The target is a DUF2384 domain-containing protein from Xanthomonadaceae, and the binder is an antibody Fv made of a VH and a VL chain, each numbered sequentially from its first residue.

Target sequence: MSDRDDWDRFVAAIATEWVDNPTTRKILQLTSDKDLAMAIWACLRSQSLEWMQRAVPVLDGARPIDMLSSESAKDKLRWVLISNPWW

Starting binder, VH then VL: VH: EVQLVESGGGLVKPGGSLKLSCAASGFSLGALWSSWVRQTPEKRLEWVAMIDFNGSNKYYPDSVKGRFTISRDNAKNTLYLQMSSLRSEDTAMYYCARLLLGGVFEYWGQGTLVTVSS VL: DIQMTQSPASQSASLGESVTITCLASQTISDGVAWYQQKPGKSPQLLIYAANTLDDGVPSRFSGSGSGTKFSFKISSLQAEDFVSYYCQQGYRNPLTFGGGTKLEIK

Predicted complex (target, then binder):
């Protein structure tokens, strides 16, 4: 089973939790990727926008917003969202 | 409405076994990490198990490792805790909880009481 | 394991006052702390996570601060319903651990 299959199942499971509010609109604007926006909202909620712009330890100090520039960087972000409960 | 409902608690003798269930509604358990947390009679909170979204990774503190097994049935939207070799210090209210990223317990159930006594 | 030392264990205060509860982590946890409220007979409820982020619907009189090893939780302008128990918790590293709790009592 591929990493893409795990991502697709995860996104399908959290899709019903997406809501239209000022925070989720900004997440979508920043990511330009609906599936990733839904995943960030499901995992971080009210902290979503701050988390995207903060250096985070689980990414070795990188900011999530700087990981949107390539599919390789986005794949690392996707993996963190589905596999790691720690900060 | 998000809801977590635990069941299966009761009185059991030391050395016994018990299986707890947690039925989720309003969200999918297959989405995020899920956990069991217990509260002792002294009101201490202790994390006792967590499981990832598809069941591939399970973690336990040393106090219960080898005695407790967390599992999930995503088709039934249900989380389980199989407890064996129970001890008096396992007496507690057992809560199931959903985790956010960063090890944060977002939603908690109402709890189910486990009493381990002779 | 990361030990969370929460103080005080109990605190008396009057309506309208402010109180601060402290948690010390035995090693750095960045901002990986959450704060929970527990009313008698109820399960804990999340108030604050990531040290200073209020959960949705939590009143603004609650706040959190800190980074590294020292964290503070403050309630400004205490209301009657605030005189319950509070817990800190670190989610930075396995095993997840809680502070010992603080019971807030009305004077």
């Amino acid at each position: 089973m591929s990493d893409r299959d795990d991502w697709d199942r995860f996104v399908a499971a959290i899709a019903t939790e997406w809501v239209d509010n000022p925070t989720t609109r900004k997440i979508l604007q920043l990511t330009s990727d609906k599936d990733l926006a839904m995943a960030i909202w499901a995992c971080l909620r009210s902290q979503s926008l701050e988390w995207m712009q903060r250096a985070v330890p689980v990414l070795d100090g990188a900011r999530p917003i700087d990981m949107l520039s390539s599919e390789s960087a986005k794949d690392k972000l996707r993996w963190v969202l589905i596999s790691n409960p720690w900060w | 409405e998000v809801q977590l409902v635990e069941s299966g608690g009761g009185l059991v003798k030391p050395g016994g076994s018990l299986k707890l269930s947690c039925a989720a509604s309003g969200f999918s358990l297959g989405a995020l990490w899920s956990s069991w947390v217990r509260q002792t009679p002294e009101k201490r909170l202790e994390w006792v198990a967590m499981i990832d979204f598809n069941g591939s990774n399970k973690y336990y503190p040393d106090s219960v490792k080898g005695r407790f097994t967390i599992s999930r049935d995503n088709a039934k939207n249900t989380l389980y805790l199989q407890m064996s070799s129970l001890r008096s210090e396992d007496t507690a209210m057992y809560y199931c909880a959903r985790l956010l990223l960063g090890g944060v317990f977002e939603y908690w159930g109402q709890g189910t009481l486990v009493t381990v006594s002779s | 394991d990361i030990q969370m030392t929460q103080s005080p264990a109990s605190q008396s205060a009057s309506l309208g006052e402010s109180v601060t509860i402290t948690c010390l982590a035995s090693q750095t946890i960045s901002d990986g702390v959450a704060w929970y409220q527990q009313k008698p007979g109820k399960s804990p409820q999340l108030l604050i996570y990531a040290a200073n982020t209020l959960d949705d619907g939590v009143p603004s009189r609650f706040s959190g601060s800190g980074s590294g090893t020292k964290f503070s939780f403050k309630i400004s302008s205490l209301q009657a319903e605030d005189f319950v128990s509070y817990y800190c918790q670190q989610g930075y590293r396995n095993p997840l651990t809680f502070g010992g709790g603080t019971k807030l009592e009305i004077k």

The structures here are computed, not measured, and so is every effect on binding, which was judged from how a structure prediction model scored the interface; whether any of these designs really binds is unknown.

## p.Leu101Met in VH

With p.Leu101Met introduced in VH, the affinity of the binder for the target was predicted to rise. The parent sequence, meaning the best design so far, was here the starting binder. Its Leu101, in CDR-H3, lay against target Leu44, Trp51 and Pro85, and its backbone hydrogen-bonded to the backbone of target Cys43. Met101 kept that backbone bond and reached a wider set of target residues: Cys43, Leu44, Trp51, Val80, Leu81 and Asn84. The longer, flexible side chain probably suited this mostly nonpolar patch better. The edit was carried forward.

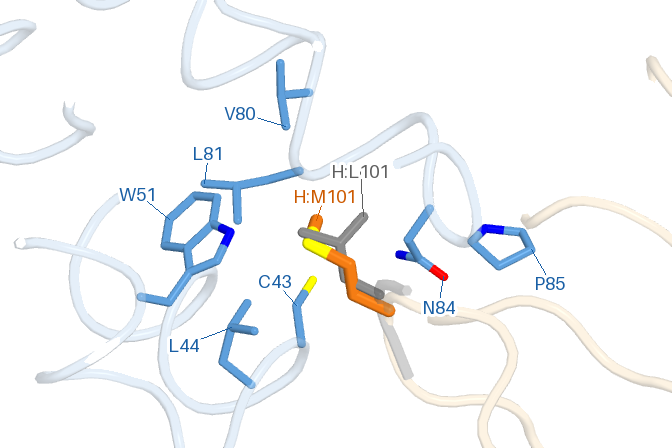
VH p.Leu101Met beside target Cys43, Leu44, Trp51, Val80, Leu81, Asn84 and Pro85, with the old side chain in gray, the new one in orange and the target's residues in blue. These views use one predicted model apiece and draw its polar contacts as dashes; only those that persist from model to model count as bonds in the text.

## p.Gly103Pro in VH

The way I see it, p.Gly103Pro in VH was a predicted loss for binding. Gly103, also in CDR-H3, had no lasting target contact in the parent sequence. Pro103 gained some, against target Pro85 and Trp86. Nearby, however, Met101 lost both its backbone bond to target Cys43 and its contact with target Trp51. Proline is much more rigid than glycine, so it may have forced the loop out of the shape Met101 needed. The edit was dropped.

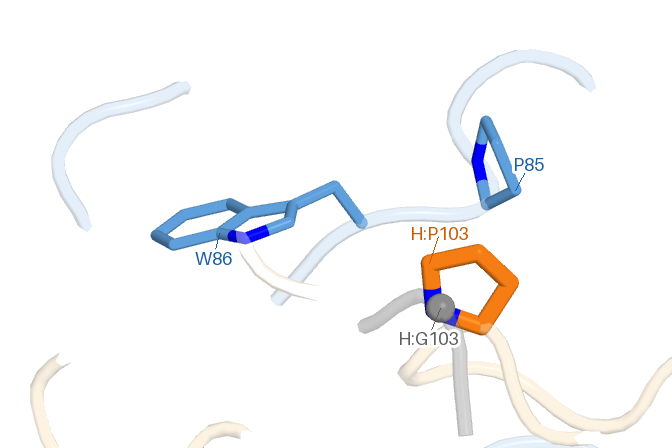
VH p.Gly103Pro beside target Pro85 and Trp86.

## p.Leu32Gly in VH

Relative to the parent sequence, p.Leu32Gly in VH was predicted to bind better. Leu32, in CDR-H1, had rested on target Phe10, and Gly32 had almost nothing left to touch it with. Elsewhere, the backbone of Gly103 bonded to that of target Pro85, and VL Asp31 gained a hydrogen bond to target Trp87. Against that, VH Trp33 gave up target Asn84 and Trp86. Losing a large side chain may have let the rest of the interface settle, though the contacts do not prove it. The edit was carried forward.

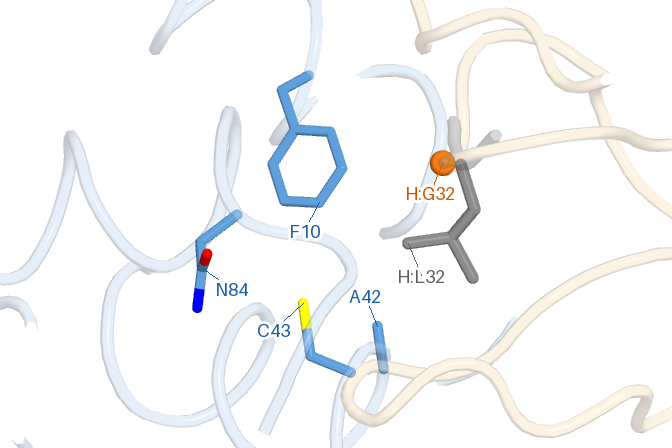
VH p.Leu32Gly beside target Phe10, Ala42, Cys43 and Asn84.

## p.Ser28Thr in VH

With p.Ser28Thr introduced in VH, the affinity of the binder for the target was predicted to fall. Residue 28, in CDR-H1, sat against target Ala13 both before and after the edit. The differences lay further away: VH Met50 lost target Pro85, VH Phe53 lost target Phe10, and VL Asp31 lost its hydrogen bond to target Trp87. Threonine is only slightly bulkier than serine, and the contacts do not show why so small a change should have had those effects. The parent sequence stayed as it was.

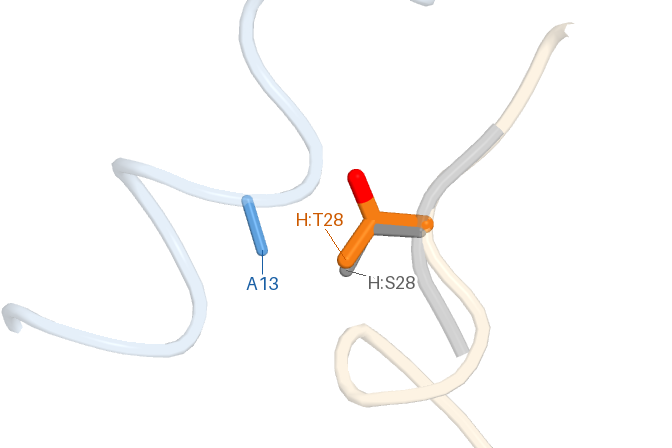
VH p.Ser28Thr beside target Ala13.

## p.Ser28Thr + p.Ala31Gly + p.Asn57Glu in VH, p.Asp31Ser in VL

The way I see it, p.Ser28Thr + p.Ala31Gly + p.Asn57Glu in VH with p.Asp31Ser in VL was a predicted gain for binding. Thr28 now added a side-chain hydrogen bond to the backbone of target Ala13. In CDR-H1, Ala31 had rested on target Ala13 and Ile14, while Gly31 only grazed them. Residue 57, in CDR-H2, had no lasting contact either way. In CDR-L1, Asp31 had formed a salt bridge with target Arg54 and a hydrogen bond to target Trp87, but it also sat near the negative charge of target Glu50. Ser31 lost those bonds along with the charge.

Easing that repulsion may have helped, but no single edit can be credited. Ser28Thr had been predicted to do harm alone, so its effect seems to depend on its surroundings. All four edits were carried forward.

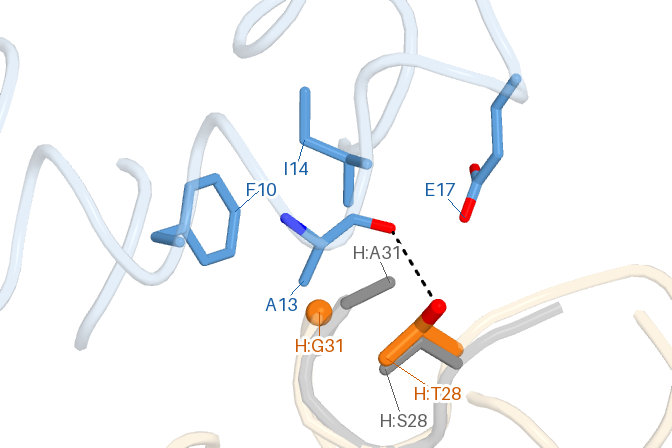
VH p.Ser28Thr + p.Ala31Gly beside target Phe10, Ala13, Ile14 and Glu17.

## p.Gly31Val + p.Leu100Lys + p.Gly102Pro in VH, p.Asn94Pro in VL

Relative to the parent sequence, p.Gly31Val + p.Leu100Lys + p.Gly102Pro in VH with p.Asn94Pro in VL was predicted to bind far worse. In the parent sequence, Gly31 lay close to target Phe10, Ala13 and Ile14, Leu100 rested on target Cys43 and Arg45, the backbone of Gly102 bonded to that of target Pro85, and VL Asn94, in CDR-L3, lay against target Trp86. The model could not place the edited binder reliably, so there are no new contacts to read. One likely problem is Lys100, which would have brought a positive charge close to the positive target Arg45. The trial cannot separate the four edits, and none was kept.

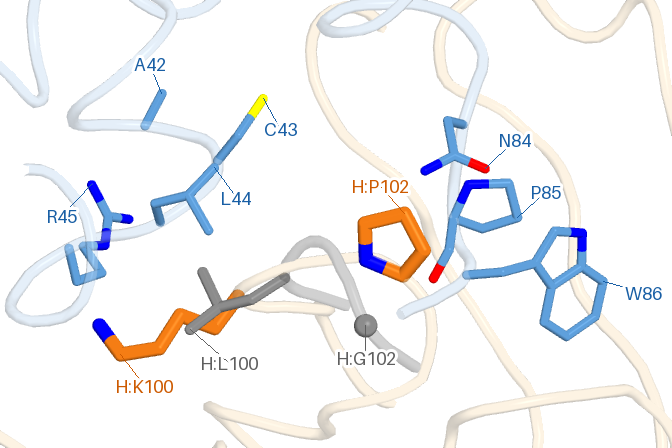
VH p.Leu100Lys + p.Gly102Pro, laid onto the earlier design's pose, beside target Ala42, Cys43, Leu44, Arg45, Asn84, Pro85 and Trp86.

## p.Tyr49Asp in VL

With p.Tyr49Asp introduced in VL, the affinity of the binder for the target was predicted to fall sharply. Tyr49 is a framework residue, yet its side chain hydrogen-bonded to the backbone of target Leu44, Ser46 and Gln47, and it also rested on Gln47. Asp49 kept only the contact with Gln47. Aspartate is much shorter than tyrosine, so it probably could not reach the same partners. The edit was dropped.

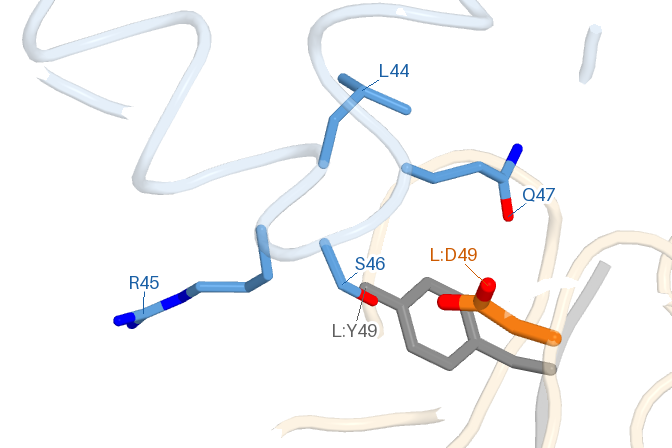
VL p.Tyr49Asp beside target Leu44, Arg45, Ser46 and Gln47.

## p.Tyr92Asn in VL

The way I see it, p.Tyr92Asn in VL was a predicted gain for binding. Tyr92, in CDR-L3, had lain against target Trp87, whereas Asn92 made only slight contact with target Trp86 and Trp87. No new contact appeared elsewhere to make up for this, so the contacts do not explain the result. It does suggest that the tyrosine ring was not needed here, even beside a tryptophan. The edit was carried forward.

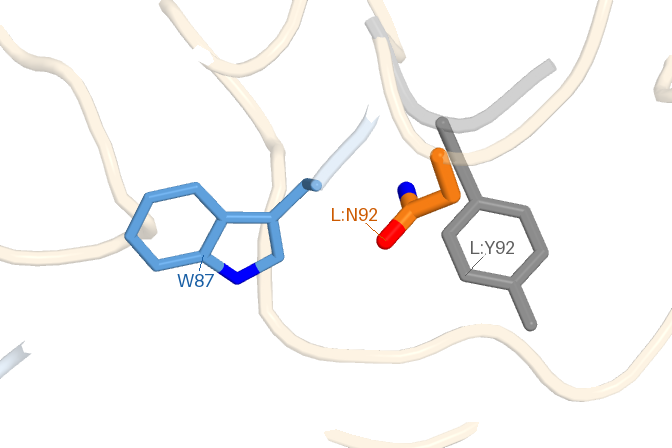
VL p.Tyr92Asn beside target Trp87.

## p.Asn94Leu in VL

Relative to the parent sequence, p.Asn94Leu in VL was predicted to bind far worse. Residue 94, in CDR-L3, lay against target Trp86 before and after. Three VH contacts were lost: Met50 with target Pro85, Tyr59 with target Trp86, and Leu100 with target Cys43. Leucine is close to asparagine in size but is nonpolar, so polarity may have been what mattered at this position. The edit was dropped.

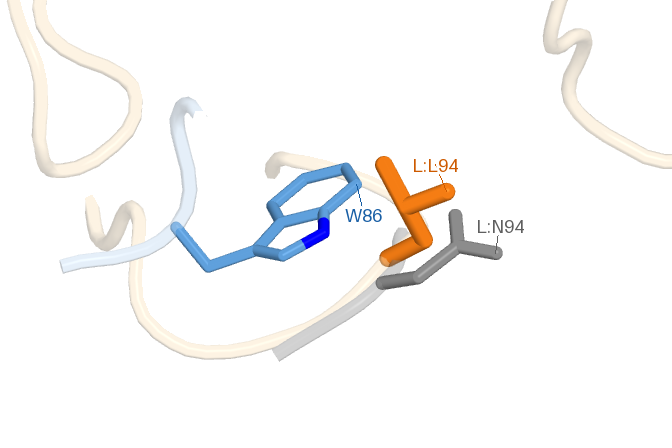
VL p.Asn94Leu beside target Trp86.

## p.Gly102Tyr + p.Gly103Met in VH, p.Tyr49His + p.Asn92Trp in VL

With p.Gly102Tyr + p.Gly103Met in VH and p.Tyr49His + p.Asn92Trp in VL introduced, the affinity of the binder for the target was predicted to fall sharply. The new side chains found plenty to touch. Tyr102 hydrogen-bonded to target Trp51 and lay against target Trp87, Met103 met target Trp86, and Trp92 met target Trp87. The cost was the pair of backbone bonds from Gly102 and Gly103 to target Pro85, and the three bonds from Tyr49 to the target backbone, which His49 replaced with one to target Gln47. Large side chains in place of two glycines probably disturbed the loop, though the edits cannot be told apart. None was kept.

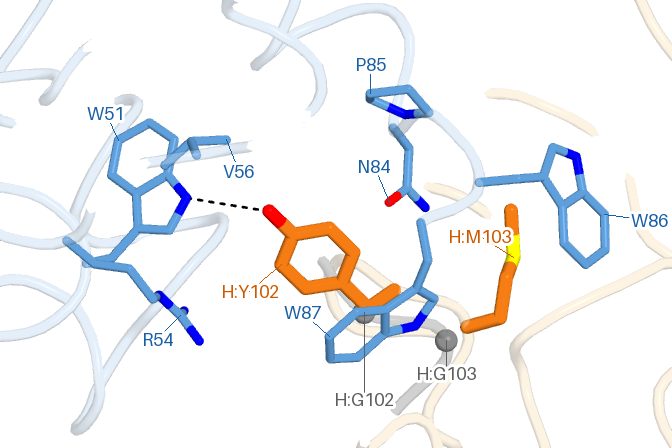
VH p.Gly102Tyr + p.Gly103Met beside target Trp51, Arg54, Val56, Asn84, Pro85, Trp86 and Trp87.

## p.Gly31Ala + p.Met101Leu in VH, p.Asn92Tyr + p.Asn94Ser in VL

The way I see it, p.Gly31Ala + p.Met101Leu in VH with p.Asn92Tyr + p.Asn94Ser in VL was a large predicted loss for binding. The first three edits restored residues of the starting binder. Ala31 regained target Ala13 and Ile14, and Tyr92 regained target Trp87. Leu101 kept its backbone bond to target Cys43 but lost target Trp51 and Val80, perhaps because it is less extended than methionine. Ser94 still lay against target Trp86. The blame cannot be divided among the edits, and none was kept.

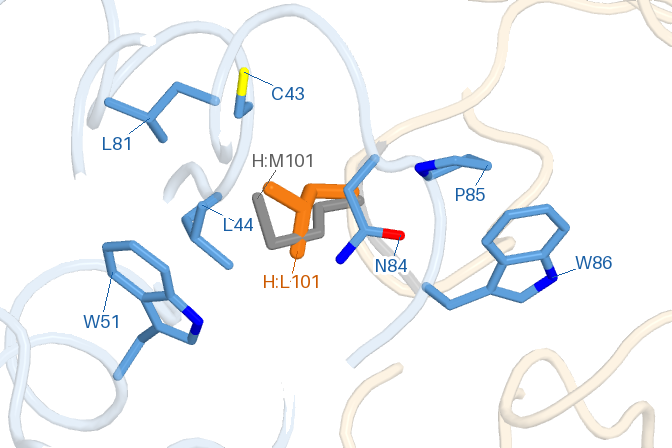
VH p.Met101Leu beside target Cys43, Leu44, Trp51, Leu81, Asn84, Pro85 and Trp86.

## p.Asn94Ser in VL

Relative to the parent sequence, p.Asn94Ser in VL was predicted to bind about the same. Ser94 lay against target Trp86 just as Asn94 had, and no other contact changed. Both side chains are small and polar, which probably explains why they were interchangeable. With nothing gained, the parent sequence kept Asn94.

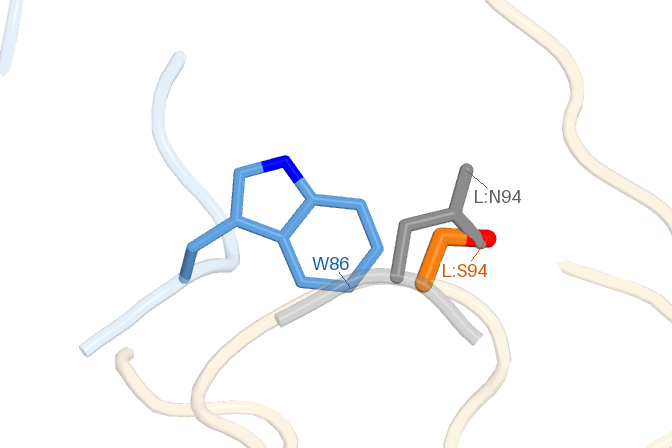
VL p.Asn94Ser beside target Trp86.

## p.Met101Val in VH

With p.Met101Val introduced in VH, the affinity of the binder for the target was predicted to fall sharply. Val101 lost the backbone bond to target Cys43 and touched only target Cys43 and Trp87, leaving Leu44, Trp51, Val80 and Leu81. VH Trp33 and Arg98 gained hydrogen bonds to the backbone of target Ile82 and Ala13, but these did not rescue the prediction. Valine is nonpolar like methionine but shorter, so reach was probably what it lacked. The edit was dropped.

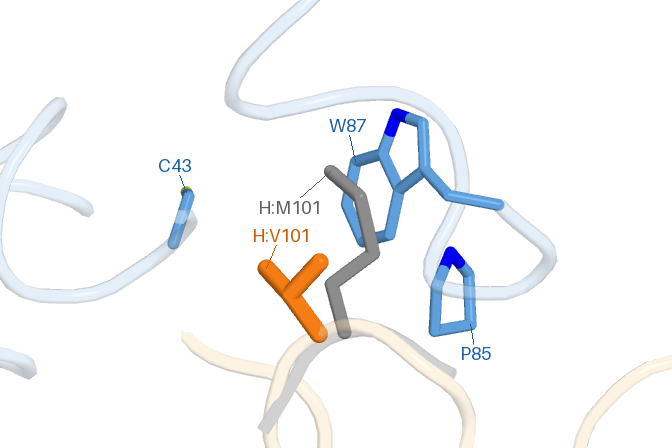
VH p.Met101Val, with the old binder laid onto the new pose, beside target Cys43, Pro85 and Trp87.

## p.Gly103Met in VH

The way I see it, p.Gly103Met in VH was a large predicted loss for binding. In the parent sequence, the backbone of Gly103 bonded to that of target Pro85. With Met103 the model gave no dependable placement, so its contacts cannot be read. The likely reason is size, since glycine has no side chain to accommodate and methionine has a long one. The edit was dropped.

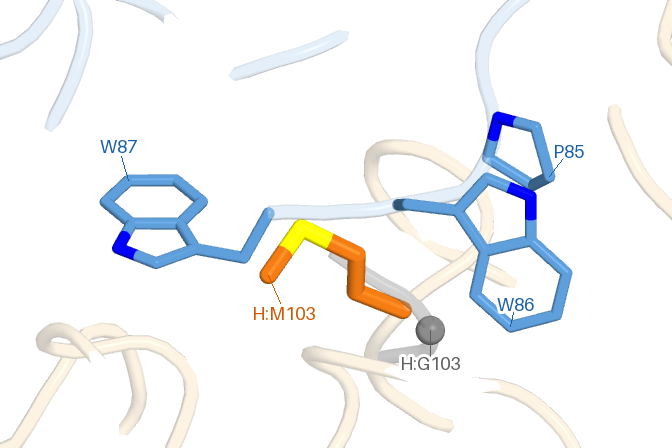
VH p.Gly103Met, laid onto the earlier design's pose, beside target Pro85, Trp86 and Trp87.

## p.Met101His in VH

Relative to the parent sequence, p.Met101His in VH was predicted to bind far worse. The side chain of His101 hydrogen-bonded to the backbone of target Asn84 and still met target Cys43 and Leu44. It lost the backbone bond to Cys43 and the contacts with target Trp51, Val80 and Leu81. A polar ring was probably a poor match for this mostly nonpolar patch. The edit was dropped.

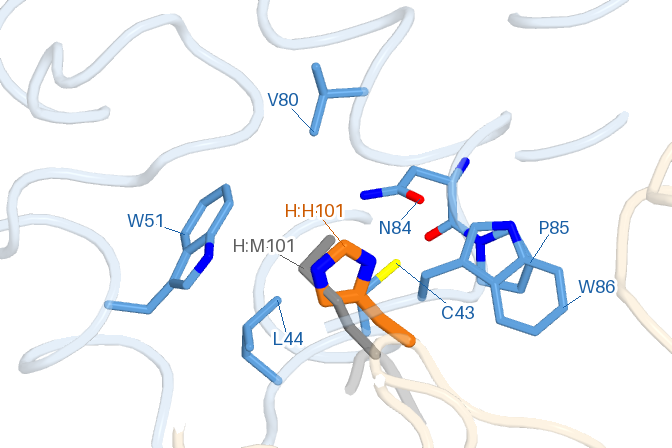
VH p.Met101His beside target Cys43, Leu44, Trp51, Val80, Asn84, Pro85 and Trp86.

## The best design

The overall best was the parent sequence as it stood after p.Tyr92Asn. It carries p.Ser28Thr + p.Ala31Gly + p.Leu32Gly + p.Asn57Glu + p.Leu101Met in VH and p.Asp31Ser + p.Tyr92Asn in VL, and it was predicted to bind far better than the starting binder.

Final binder, VH then VL: VH: EVQLVESGGGLVKPGGSLKLSCAASGFTLGGGWSSWVRQTPEKRLEWVAMIDFNGSEKYYPDSVKGRFTISRDNAKNTLYLQMSSLRSEDTAMYYCARLLMGGVFEYWGQGTLVTVSS VL: DIQMTQSPASQSASLGESVTITCLASQTISSGVAWYQQKPGKSPQLLIYAANTLDDGVPSRFSGSGSGTKFSFKISSLQAEDFVSYYCQQGNRNPLTFGGGTKLEIK

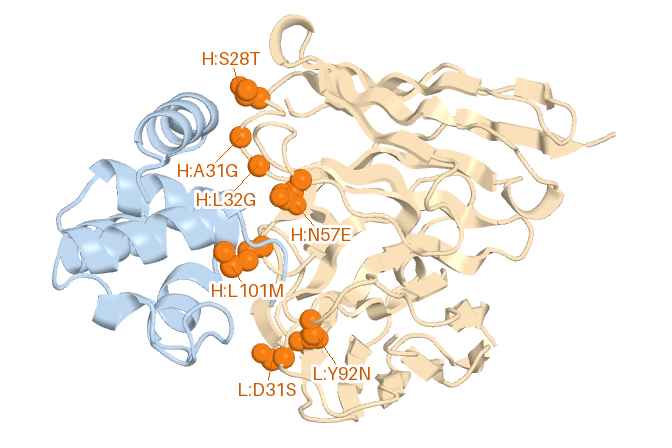
The whole final complex, with the target in pale blue, the binder in pale orange and the side chains that differ from the start as orange spheres.

## What this target wants from a binder

The predictions favor a VH-led interface centered on CDR-H3. Position 101 wants a long, flexible, nonpolar side chain: methionine was preferred to leucine, while valine and histidine were both predicted to be much worse. Positions 102 and 103 favor glycine, whose backbone bonds to target Pro85. Proline and methionine each did harm alone at 103, while the evidence at 102 comes only from combined edits.

Around that center, VH Trp33, Met50, Phe53 and Tyr59 supply large, mostly nonpolar contacts. VH Arg98 pairs with target Glu17 and VH Glu106 with target Arg45. None of these six was tested, so they are best left alone. Added positive charge near Arg45 looks risky, though it was tried only in combination.

In CDR-H1, glycine at 32 was favored over leucine. Glycine at 31 arrived with other edits, so its own value is uncertain, as is that of threonine at 28.

In VL, Tyr49 deserves protection for its bonds to the target backbone. Position 94 favors a small polar side chain, asparagine or serine, over leucine. Position 92 favored asparagine over tyrosine, a reminder that more contact does not always mean a better prediction.